Varying an antibody Fv against a DNA-binding response regulator

The starting design was an antibody Fv that sat against its target mainly through the VH loop CDR-H2. That target was a DNA-binding response regulator from the Terrabacteria group, or possibly one domain of it. Nothing was tested at the bench, so all the structures and changes in binding here are computed predictions.

Target sequence: MTATLNGEEIALTTREFSILDRLLSYPKQVFSRAQLMDEFWDSADAGNLRAVDVYITKLRQKLADCMDFDIVTVRGIGYKVVPR

Starting design: VH: DVQLQESGPSLVKPSQTLSLTCSVTGDSSAQWYLSWIRKFPGNRLEYMGYVVKVSFTFYNPSLKSRISITRDTSKNQYYLDLNSVTTEDTATYYCANGPGKYWGQGTLVTVSA VL: DIVLTQSPATLSVTPGNSVSLSCRASQSVSNHLHWYQQKSHESPRLLIKFASTLESGIPSRFSGSGSGTDFTLSINSVETEDFGMYFCQQDSNFPYTFGGGTKLEIK

This is the structural model for those sequences.
Amino acid sequence: MTATLNGEEIALTTREFSILDRLLSYPKQVFSRAQLMDEFWDSADAGNLRAVDVYITKLRQKLADCMDFDIVTVRGIGYKVVPR
Amino acid sequence: DVQLQESGPSLVKPSQTLSLTCSVTGDSSAQWYLSWIRKFPGNRLEYMGYVVKVSFTFYNPSLKSRISITRDTSKNQYYLDLNSVTTEDTATYYCANGPGKYWGQGTLVTVSA
Amino acid sequence: DIVLTQSPATLSVTPGNSVSLSCRASQSVSNHLHWYQQKSHESPRLLIKFASTLESGIPSRFSGSGSGTDFTLSINSVETEDFGMYFCQQDSNFPYTFGGGTKLEIK
């Protein structure tokens, strides 16, 4: 996937990109781990919702220098993107 | 409501860079990301990429080495640069805001020697 | 890339009659399928978002249905202003892709 941050290319896997793109498309909307799993994992891979948390962690690390938005955890519910 | 308008040259020579501007007016609080889309002769549409505010962009892999999408927040303008064009880049170019709710009117760019 | 196949390529209809336009995706796009209208010399206009949600300001004679891979845009009692091109578009996976379009023309 082809993405840049602050003019520099960053490497995102297809799944990392898909999750980020979905959150960016609906700022401030909370997506549960189940919603993200259902949409971006095959039914054969479903069941371990903690895999979503792993991808969010990877995204936060790759976006550490981002000044335009944050990926926010809504405890017990899911994740959202919030504009700064 | 948001209004978008594309501007730039209507004729570009092969191997040159196609450069377009999208000017945005109206309620900027609804502006989250801006997309560039092009329509080829024969009604084929291609999504080129988008930029989120000023720092984060996604590009169609087919255009990765040739495309740049940027924003100047002081002018509320977005820019498309497409390098090393060929006649196959002849198309009508649109900018669009949000998930495709607002579109510019489009500008035809012809790539010809 | 997800390929969207629209059929028919051209659909001729007498105003007042109803039509259905088809869009088939090469893999599931869930409900992330949107419909646009584009008249001659105009930019695309969003009609239906998320397969079935009517965009604000769009006449109620337009409706959408489907999920996964098979989607339909229906126009009940076509009016003369409805003639033009109709495109489906998916944003389930990047790059986003468009169908090849259906031309709706007067019979």

Numbering runs sequentially along each chain, and residues without a VH or VL label are the target's. VH Ser55, Thr57 and Tyr59 ran beside the target's first strand, pairing backbone to backbone with Asn6, Thr4 and Thr2. Between them, VH Phe56 and Phe58 reached toward hydrophobic residues such as Leu20 and Phe17. VH Trp32 lay on a patch around Leu24 and Phe69, while VH Tyr50 and VL Tyr96 hydrogen-bonded to Asp21. VL His32 engaged Arg22 and Glu39.

The first round made VH S29L in CDR-H1, where the serine had no steady contact with the target. Predicted affinity rose, and this became the best design so far. The leucine had no steady contact either, but VH Tyr33 now met Leu24, VH Tyr50 met Phe17, and some contacts of VH Phe56 and Phe58 shifted. The benefit may have been indirect, though the contacts did not explain it.

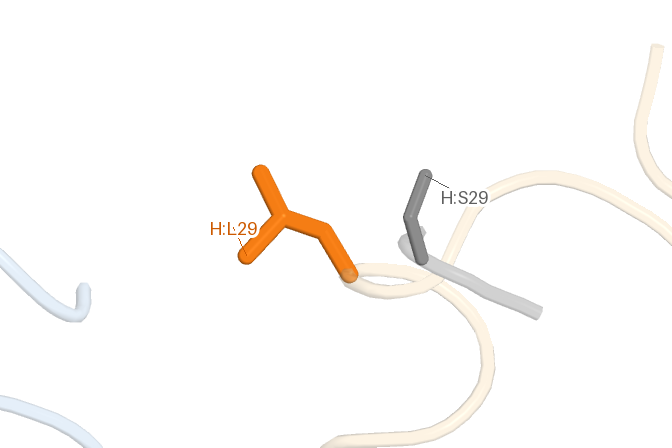
VH S29L, with the old side chain in gray and the new in orange; target residues, blue in these close-ups, are too distant to be drawn here. Dashes in these pictures mark polar contacts in a single prediction; a bond that most other predictions lack is treated as absent in the text.

Round two tried VH F58I in CDR-H2, replacing a ring that touched Met1, Thr2, Ala3 and Phe17. Predicted affinity stayed about level, and the mutation was not kept. Isoleucine still reached Ala3 and Phe17, which suggested that this site did not need an aromatic ring.

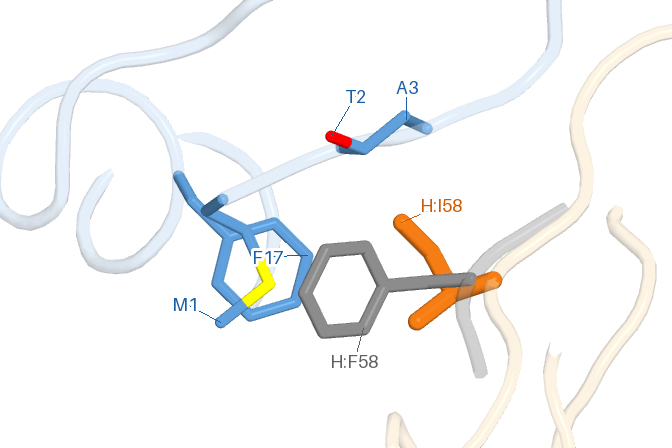
VH F58I beside Met1, Thr2, Ala3 and Phe17.

Next came VH V52A, also in CDR-H2, where the valine rested against Leu24 and Phe69. Predicted affinity fell sharply, and the complex could no longer be modelled with confidence. There were thus no reliable new contacts to read, but removing the valine's methyl groups plausibly left a gap in a closely fitted hydrophobic patch.

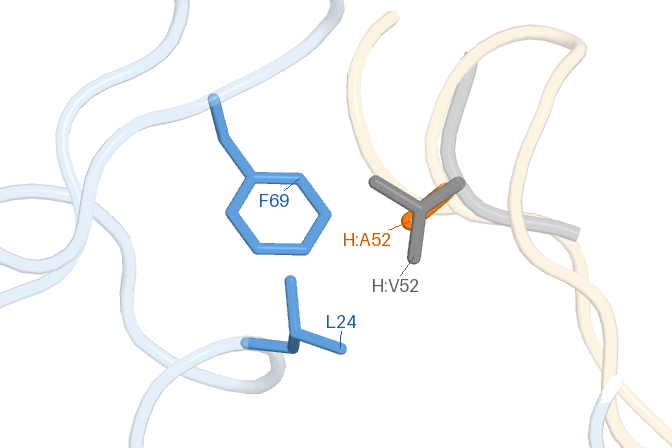
VH V52A with Leu24 and Phe69.

In round four, VH T57D changed a residue whose backbone paired with Thr4. The result was a fall in predicted affinity. Aspartate kept the pairing and lay against Thr4, while VH Tyr50 lost touch with Phe17. Threonine branches at its beta carbon and favors an extended backbone, so it probably suited this strand-like stretch better.

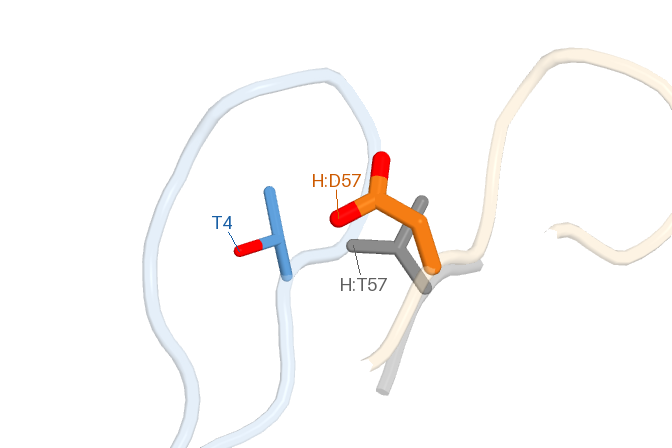
VH T57D next to Thr4.

Round five made VH S55G. This CDR-H2 serine paired with the backbone of Asn6 and hydrogen-bonded to Asp68 through both backbone and side chain. Predicted affinity dropped steeply, and the binder's placement became uncertain. Glycine lacks the hydroxyl and makes a backbone more flexible, and either change could have loosened this part of the loop.

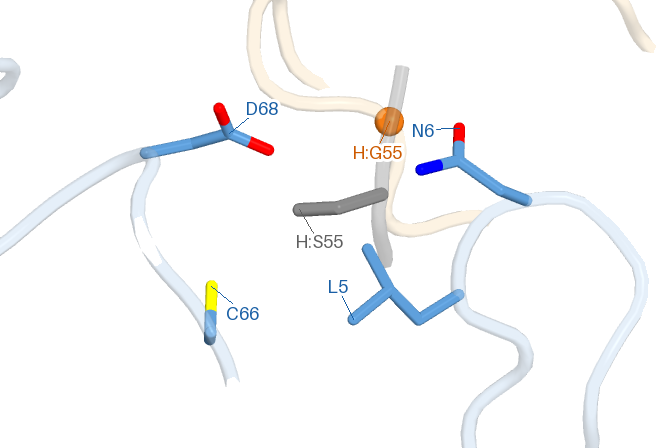
VH S55G among Leu5, Asn6, Cys66 and Asp68.

Nearby, VH K53D reversed the charge of a lysine that lay against Asp68. Here predicted affinity fell. The new aspartate remained close to Asp68, putting negative charge beside negative charge, and repulsion was the likely cost. Farther away, VH Lys64 lost its contact with Thr2.

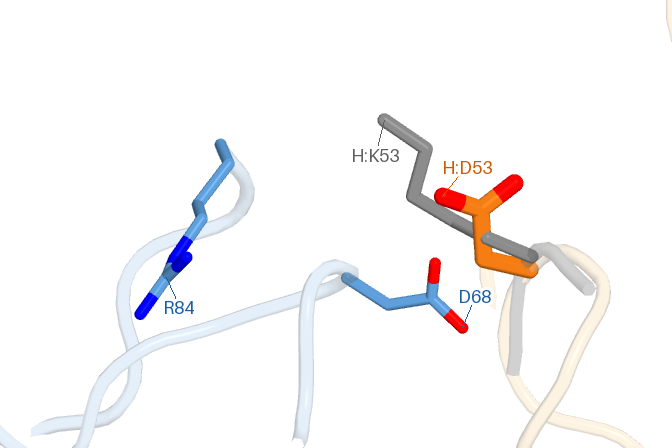
VH K53D near Asp68 and Arg84.

Round seven returned to the serine bonded to Asn6 and Asp68, this time with VH S55H. The model predicted a fall in affinity. Histidine preserved the hydrogen bonds and leaned on both residues, but contacts shifted along the loop, with VH Phe58 leaving Met1 and Thr2 for Leu12. Making room for a ring may have disturbed the loop's fit.

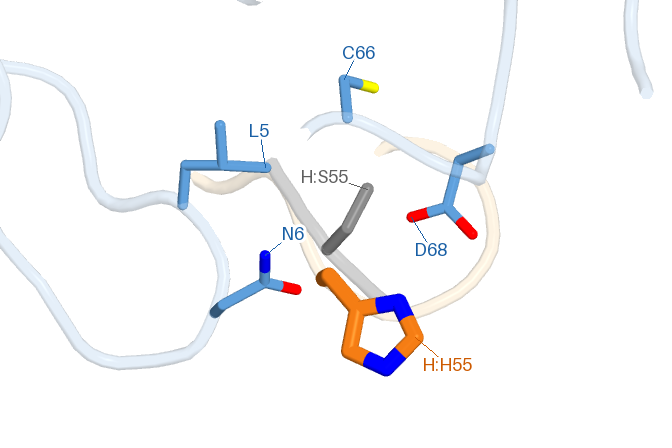
VH S55H with Leu5, Asn6, Cys66 and Asp68.

VH F58R then put a charged side chain in place of the ring that touched Met1, Thr2, Ala3 and Phe17. Predicted affinity went down. Arginine formed a salt bridge with Asp21 and still reached Ala3 and Phe17, yet VH Tyr50 and VL Phe94 both lost contact with Phe17. The salt bridge apparently did not repay the disruption of this hydrophobic cluster.

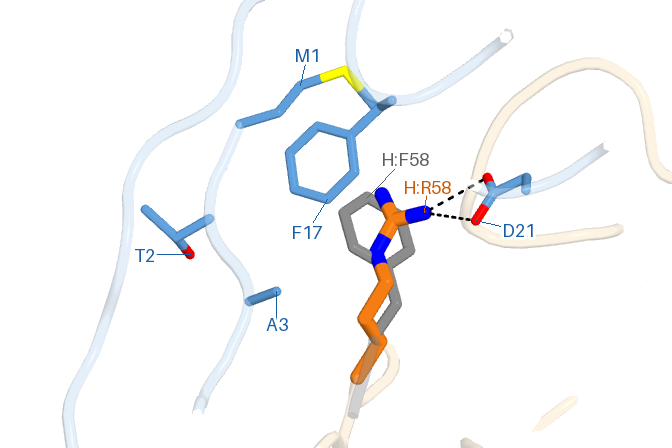
VH F58R with Met1, Thr2, Ala3, Phe17 and Asp21.

In round nine the mutation was VH Y50L, at a CDR-H2 tyrosine that touched Phe17 and hydrogen-bonded to Asp21. It lowered predicted affinity. Leucine hardly reached either residue, and VL His32 lost its hydrogen bond to Arg22. Despite some new contacts elsewhere, the tyrosine's reach and hydroxyl were probably missed. The best design so far still carried only VH S29L.

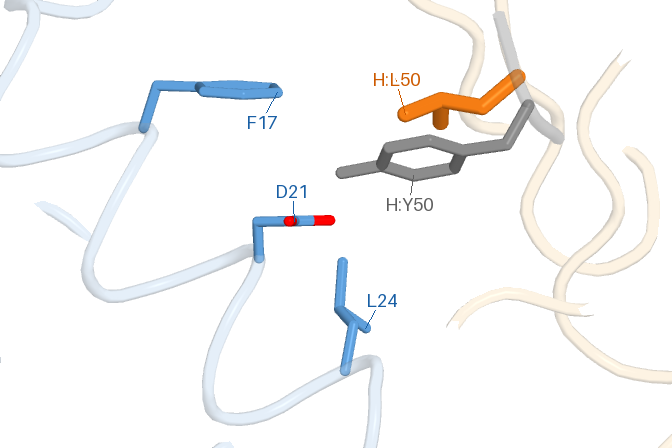
VH Y50L facing Phe17, Asp21 and Leu24.

Round ten tried VH W32F in CDR-H1. The tryptophan hydrogen-bonded to the backbone of Leu24 and covered Leu24, Pro27, Phe69, Val81 and Pro83. Predicted affinity rose, and the mutation was carried forward. Phenylalanine covered the same patch without the hydrogen bond, and VH Leu29 now reached Lys28 and Pro83, although VH Tyr50 lost its bond to Asp21. The smaller ring may have let CDR-H1 settle closer to the target.

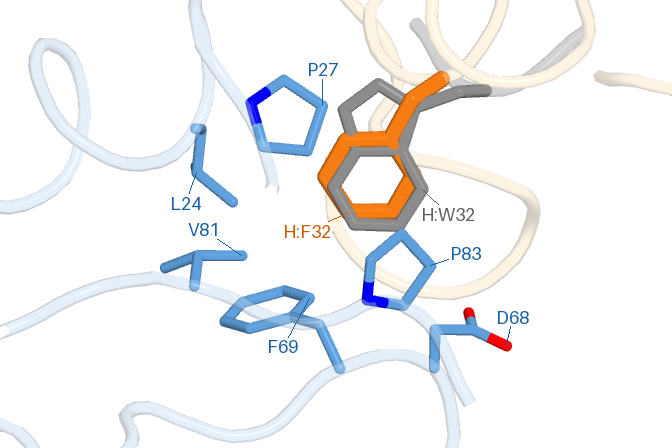
VH W32F against Leu24, Pro27, Phe69, Val81 and Pro83.

Round eleven made VL S92L in CDR-L3, where the serine's backbone hydrogen-bonded to Ser18. There was little change in predicted affinity, and the serine stayed. Leucine kept that bond, as a backbone interaction would allow, and added a contact with Phe40 that seemed to be worth little.

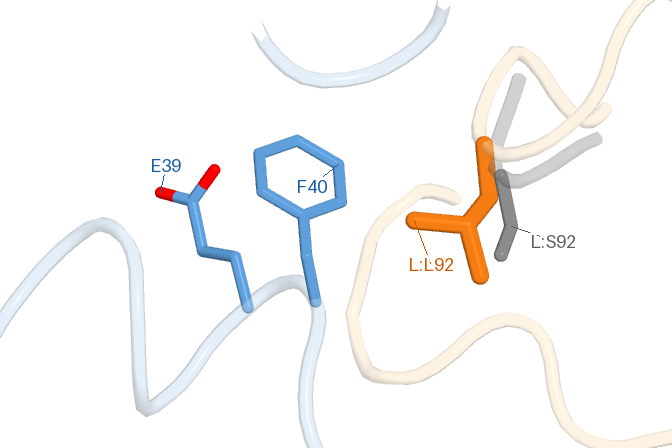
VL S92L near Glu39 and Phe40.

VH Y33L followed, in CDR-H1, replacing a tyrosine that hydrogen-bonded to Asp21 and touched Leu24. With it came a rise in predicted affinity and a new best design so far. Leucine kept only the Leu24 contact. However, VH Tyr50 regained its bond to Asp21, VH Phe56 returned to Leu24, VL His32 bonded to Arg22, and VL Asp91 no longer sat close to the like-charged Asp21. Removing the tyrosine may have relieved crowding around Asp21 and let its other partners fit better.

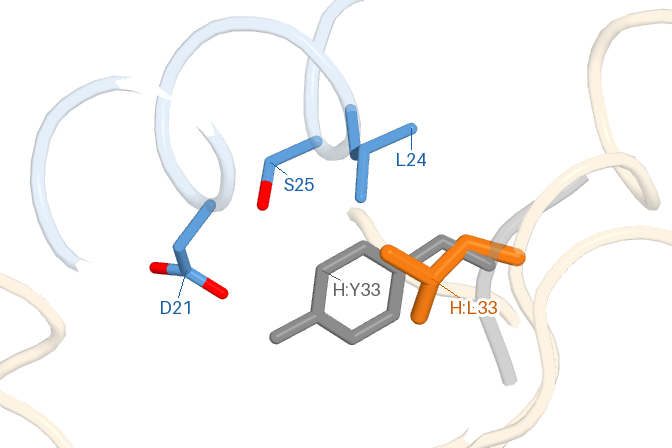
VH Y33L with Asp21, Leu24 and Ser25.

Round thirteen made VH S55Y, at the serine that still held Asn6 and Asp68. Predicted affinity fell by a wide margin. Tyrosine kept the backbone bonds and spread over Asn6, Met67 and Asp68, but the side-chain hydrogen bond to Asp68 was gone. Taken with glycine and histidine, this suggested a site that needed a side chain both small and able to hydrogen-bond.

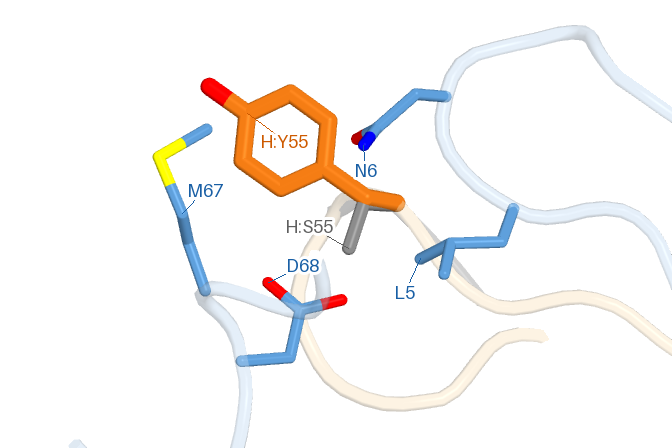
VH S55Y among Leu5, Asn6, Met67 and Asp68.

In round fourteen, VH F58A removed the ring that by then touched Thr2, Ala3 and Phe17. Predicted affinity climbed, and alanine joined the best design so far. It touched only Phe17, but its neighbors gained: VH Phe56 reached Leu12, VH Thr57 hydrogen-bonded to Thr4 through its side chain, and VH Tyr59 lay against Thr2. Less bulk probably let the loop sit more snugly along the target's strand. That would fit isoleucine's lack of effect and arginine's cost, though those were tried on an earlier design.

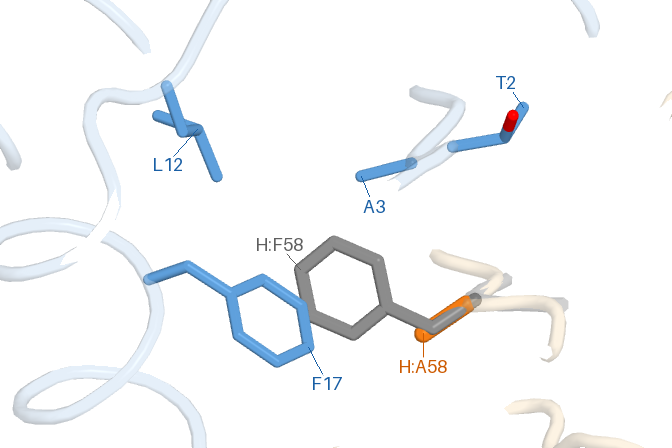
VH F58A with Thr2, Ala3, Leu12 and Phe17.

Next door, VH T57F replaced the threonine that now held Thr4 by both backbone and side chain. This brought predicted affinity down. Phenylalanine kept the backbone pairing and rested on Thr4, but could not supply the side-chain bond, and VH Phe56 lost Leu12. As with aspartate, the pairing alone seemed unable to make up for threonine's shape and hydroxyl.

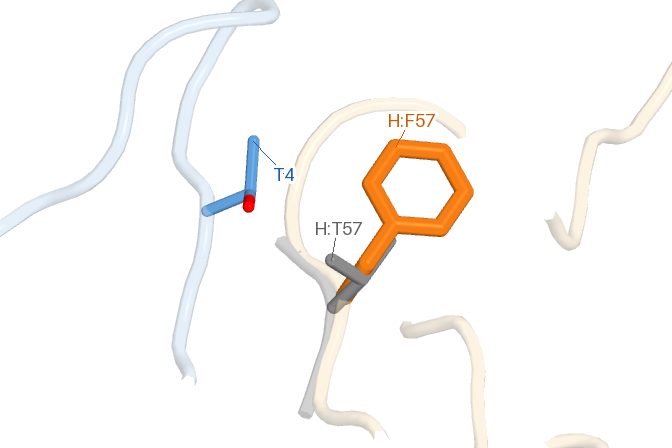
VH T57F beside Thr4.

Round sixteen tried VL F50V in CDR-L2, where the phenylalanine lay against Tyr26. Predicted affinity was essentially unchanged, and the mutation was set aside. Valine made no steady contact with the target, while VH Phe56 picked up Phe17. The contact with Tyr26 therefore appeared to be dispensable.

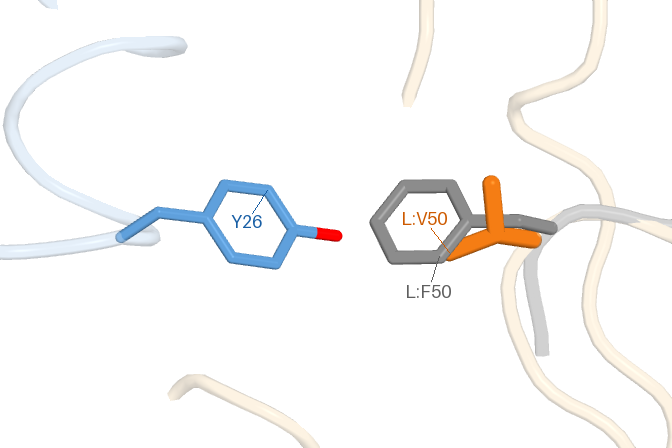
VL F50V near Tyr26.

Round seventeen made VH L29G, at a leucine that had come to rest on Pro27 and Pro83. A fall in predicted affinity followed. Glycine had no steady contact with the target, so the loss probably reflected the missing hydrophobic contact, a more flexible CDR-H1, or both. Leucine had now outperformed both serine and glycine here.

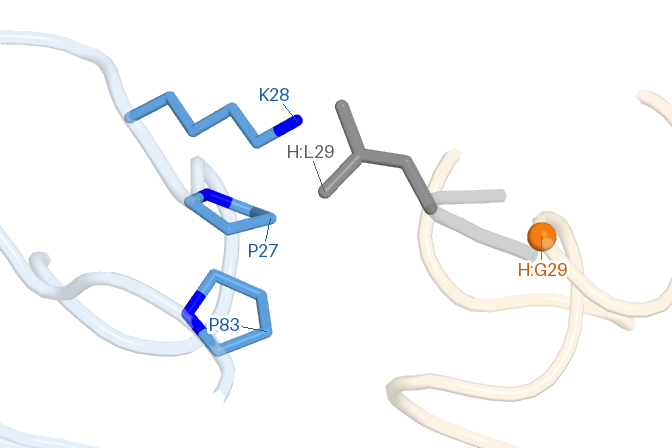
VH L29G with Pro27, Lys28 and Pro83.

The best design overall was the one from round fourteen, carrying VH S29L, W32F, Y33L and F58A with VL unchanged. Its predicted affinity was far above that of the starting design, and its interface was modelled with confidence.

Final design: VH: DVQLQESGPSLVKPSQTLSLTCSVTGDSLAQFLLSWIRKFPGNRLEYMGYVVKVSFTAYNPSLKSRISITRDTSKNQYYLDLNSVTTEDTATYYCANGPGKYWGQGTLVTVSA VL: DIVLTQSPATLSVTPGNSVSLSCRASQSVSNHLHWYQQKSHESPRLLIKFASTLESGIPSRFSGSGSGTDFTLSINSVETEDFGMYFCQQDSNFPYTFGGGTKLEIK

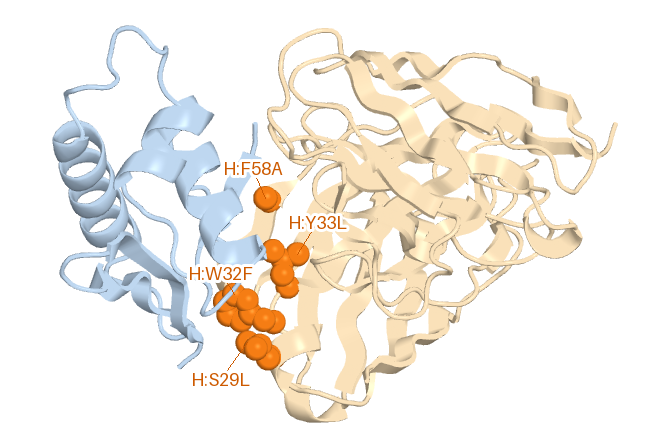
The whole final complex, with the target in pale blue, the binder in pale orange and the side chains that differ from the start as orange spheres.

What the predictions favor against this target is, first, a CDR-H2 that lies closely along the stretch from Thr2 to Asn6. They favor a small hydrogen-bonding serine at VH 55 for Asp68, threonine at VH 57 opposite Thr4, and a small nonpolar residue such as alanine at VH 58. VH Phe56 sat among the target's leucines and VH Tyr59 paired with Thr2, though neither was varied.

On the hydrophobic surface running from Leu24 and Phe69 to Pro27 and Pro83, the predictions favor valine at VH 52, phenylalanine at VH 32, and leucines at VH 29 and 33. At Asp21 they favor keeping VH Tyr50, alongside VL Tyr96, without another tyrosine at VH 33. Added hydrophobic contact at VL 92 and lost contact at VL 50 made little difference.

The changes to avoid, by these predictions, are glycine or a ring at VH 55, shrinking VH 52, replacing the lysine at VH 53 with an acid beside Asp68, aspartate or phenylalanine at VH 57, arginine at VH 58 and glycine at VH 29. Most of the predicted gains came from a smaller side chain that gave up contacts of its own while its neighbors gained some, so a mutation is best judged by what happens across the whole interface.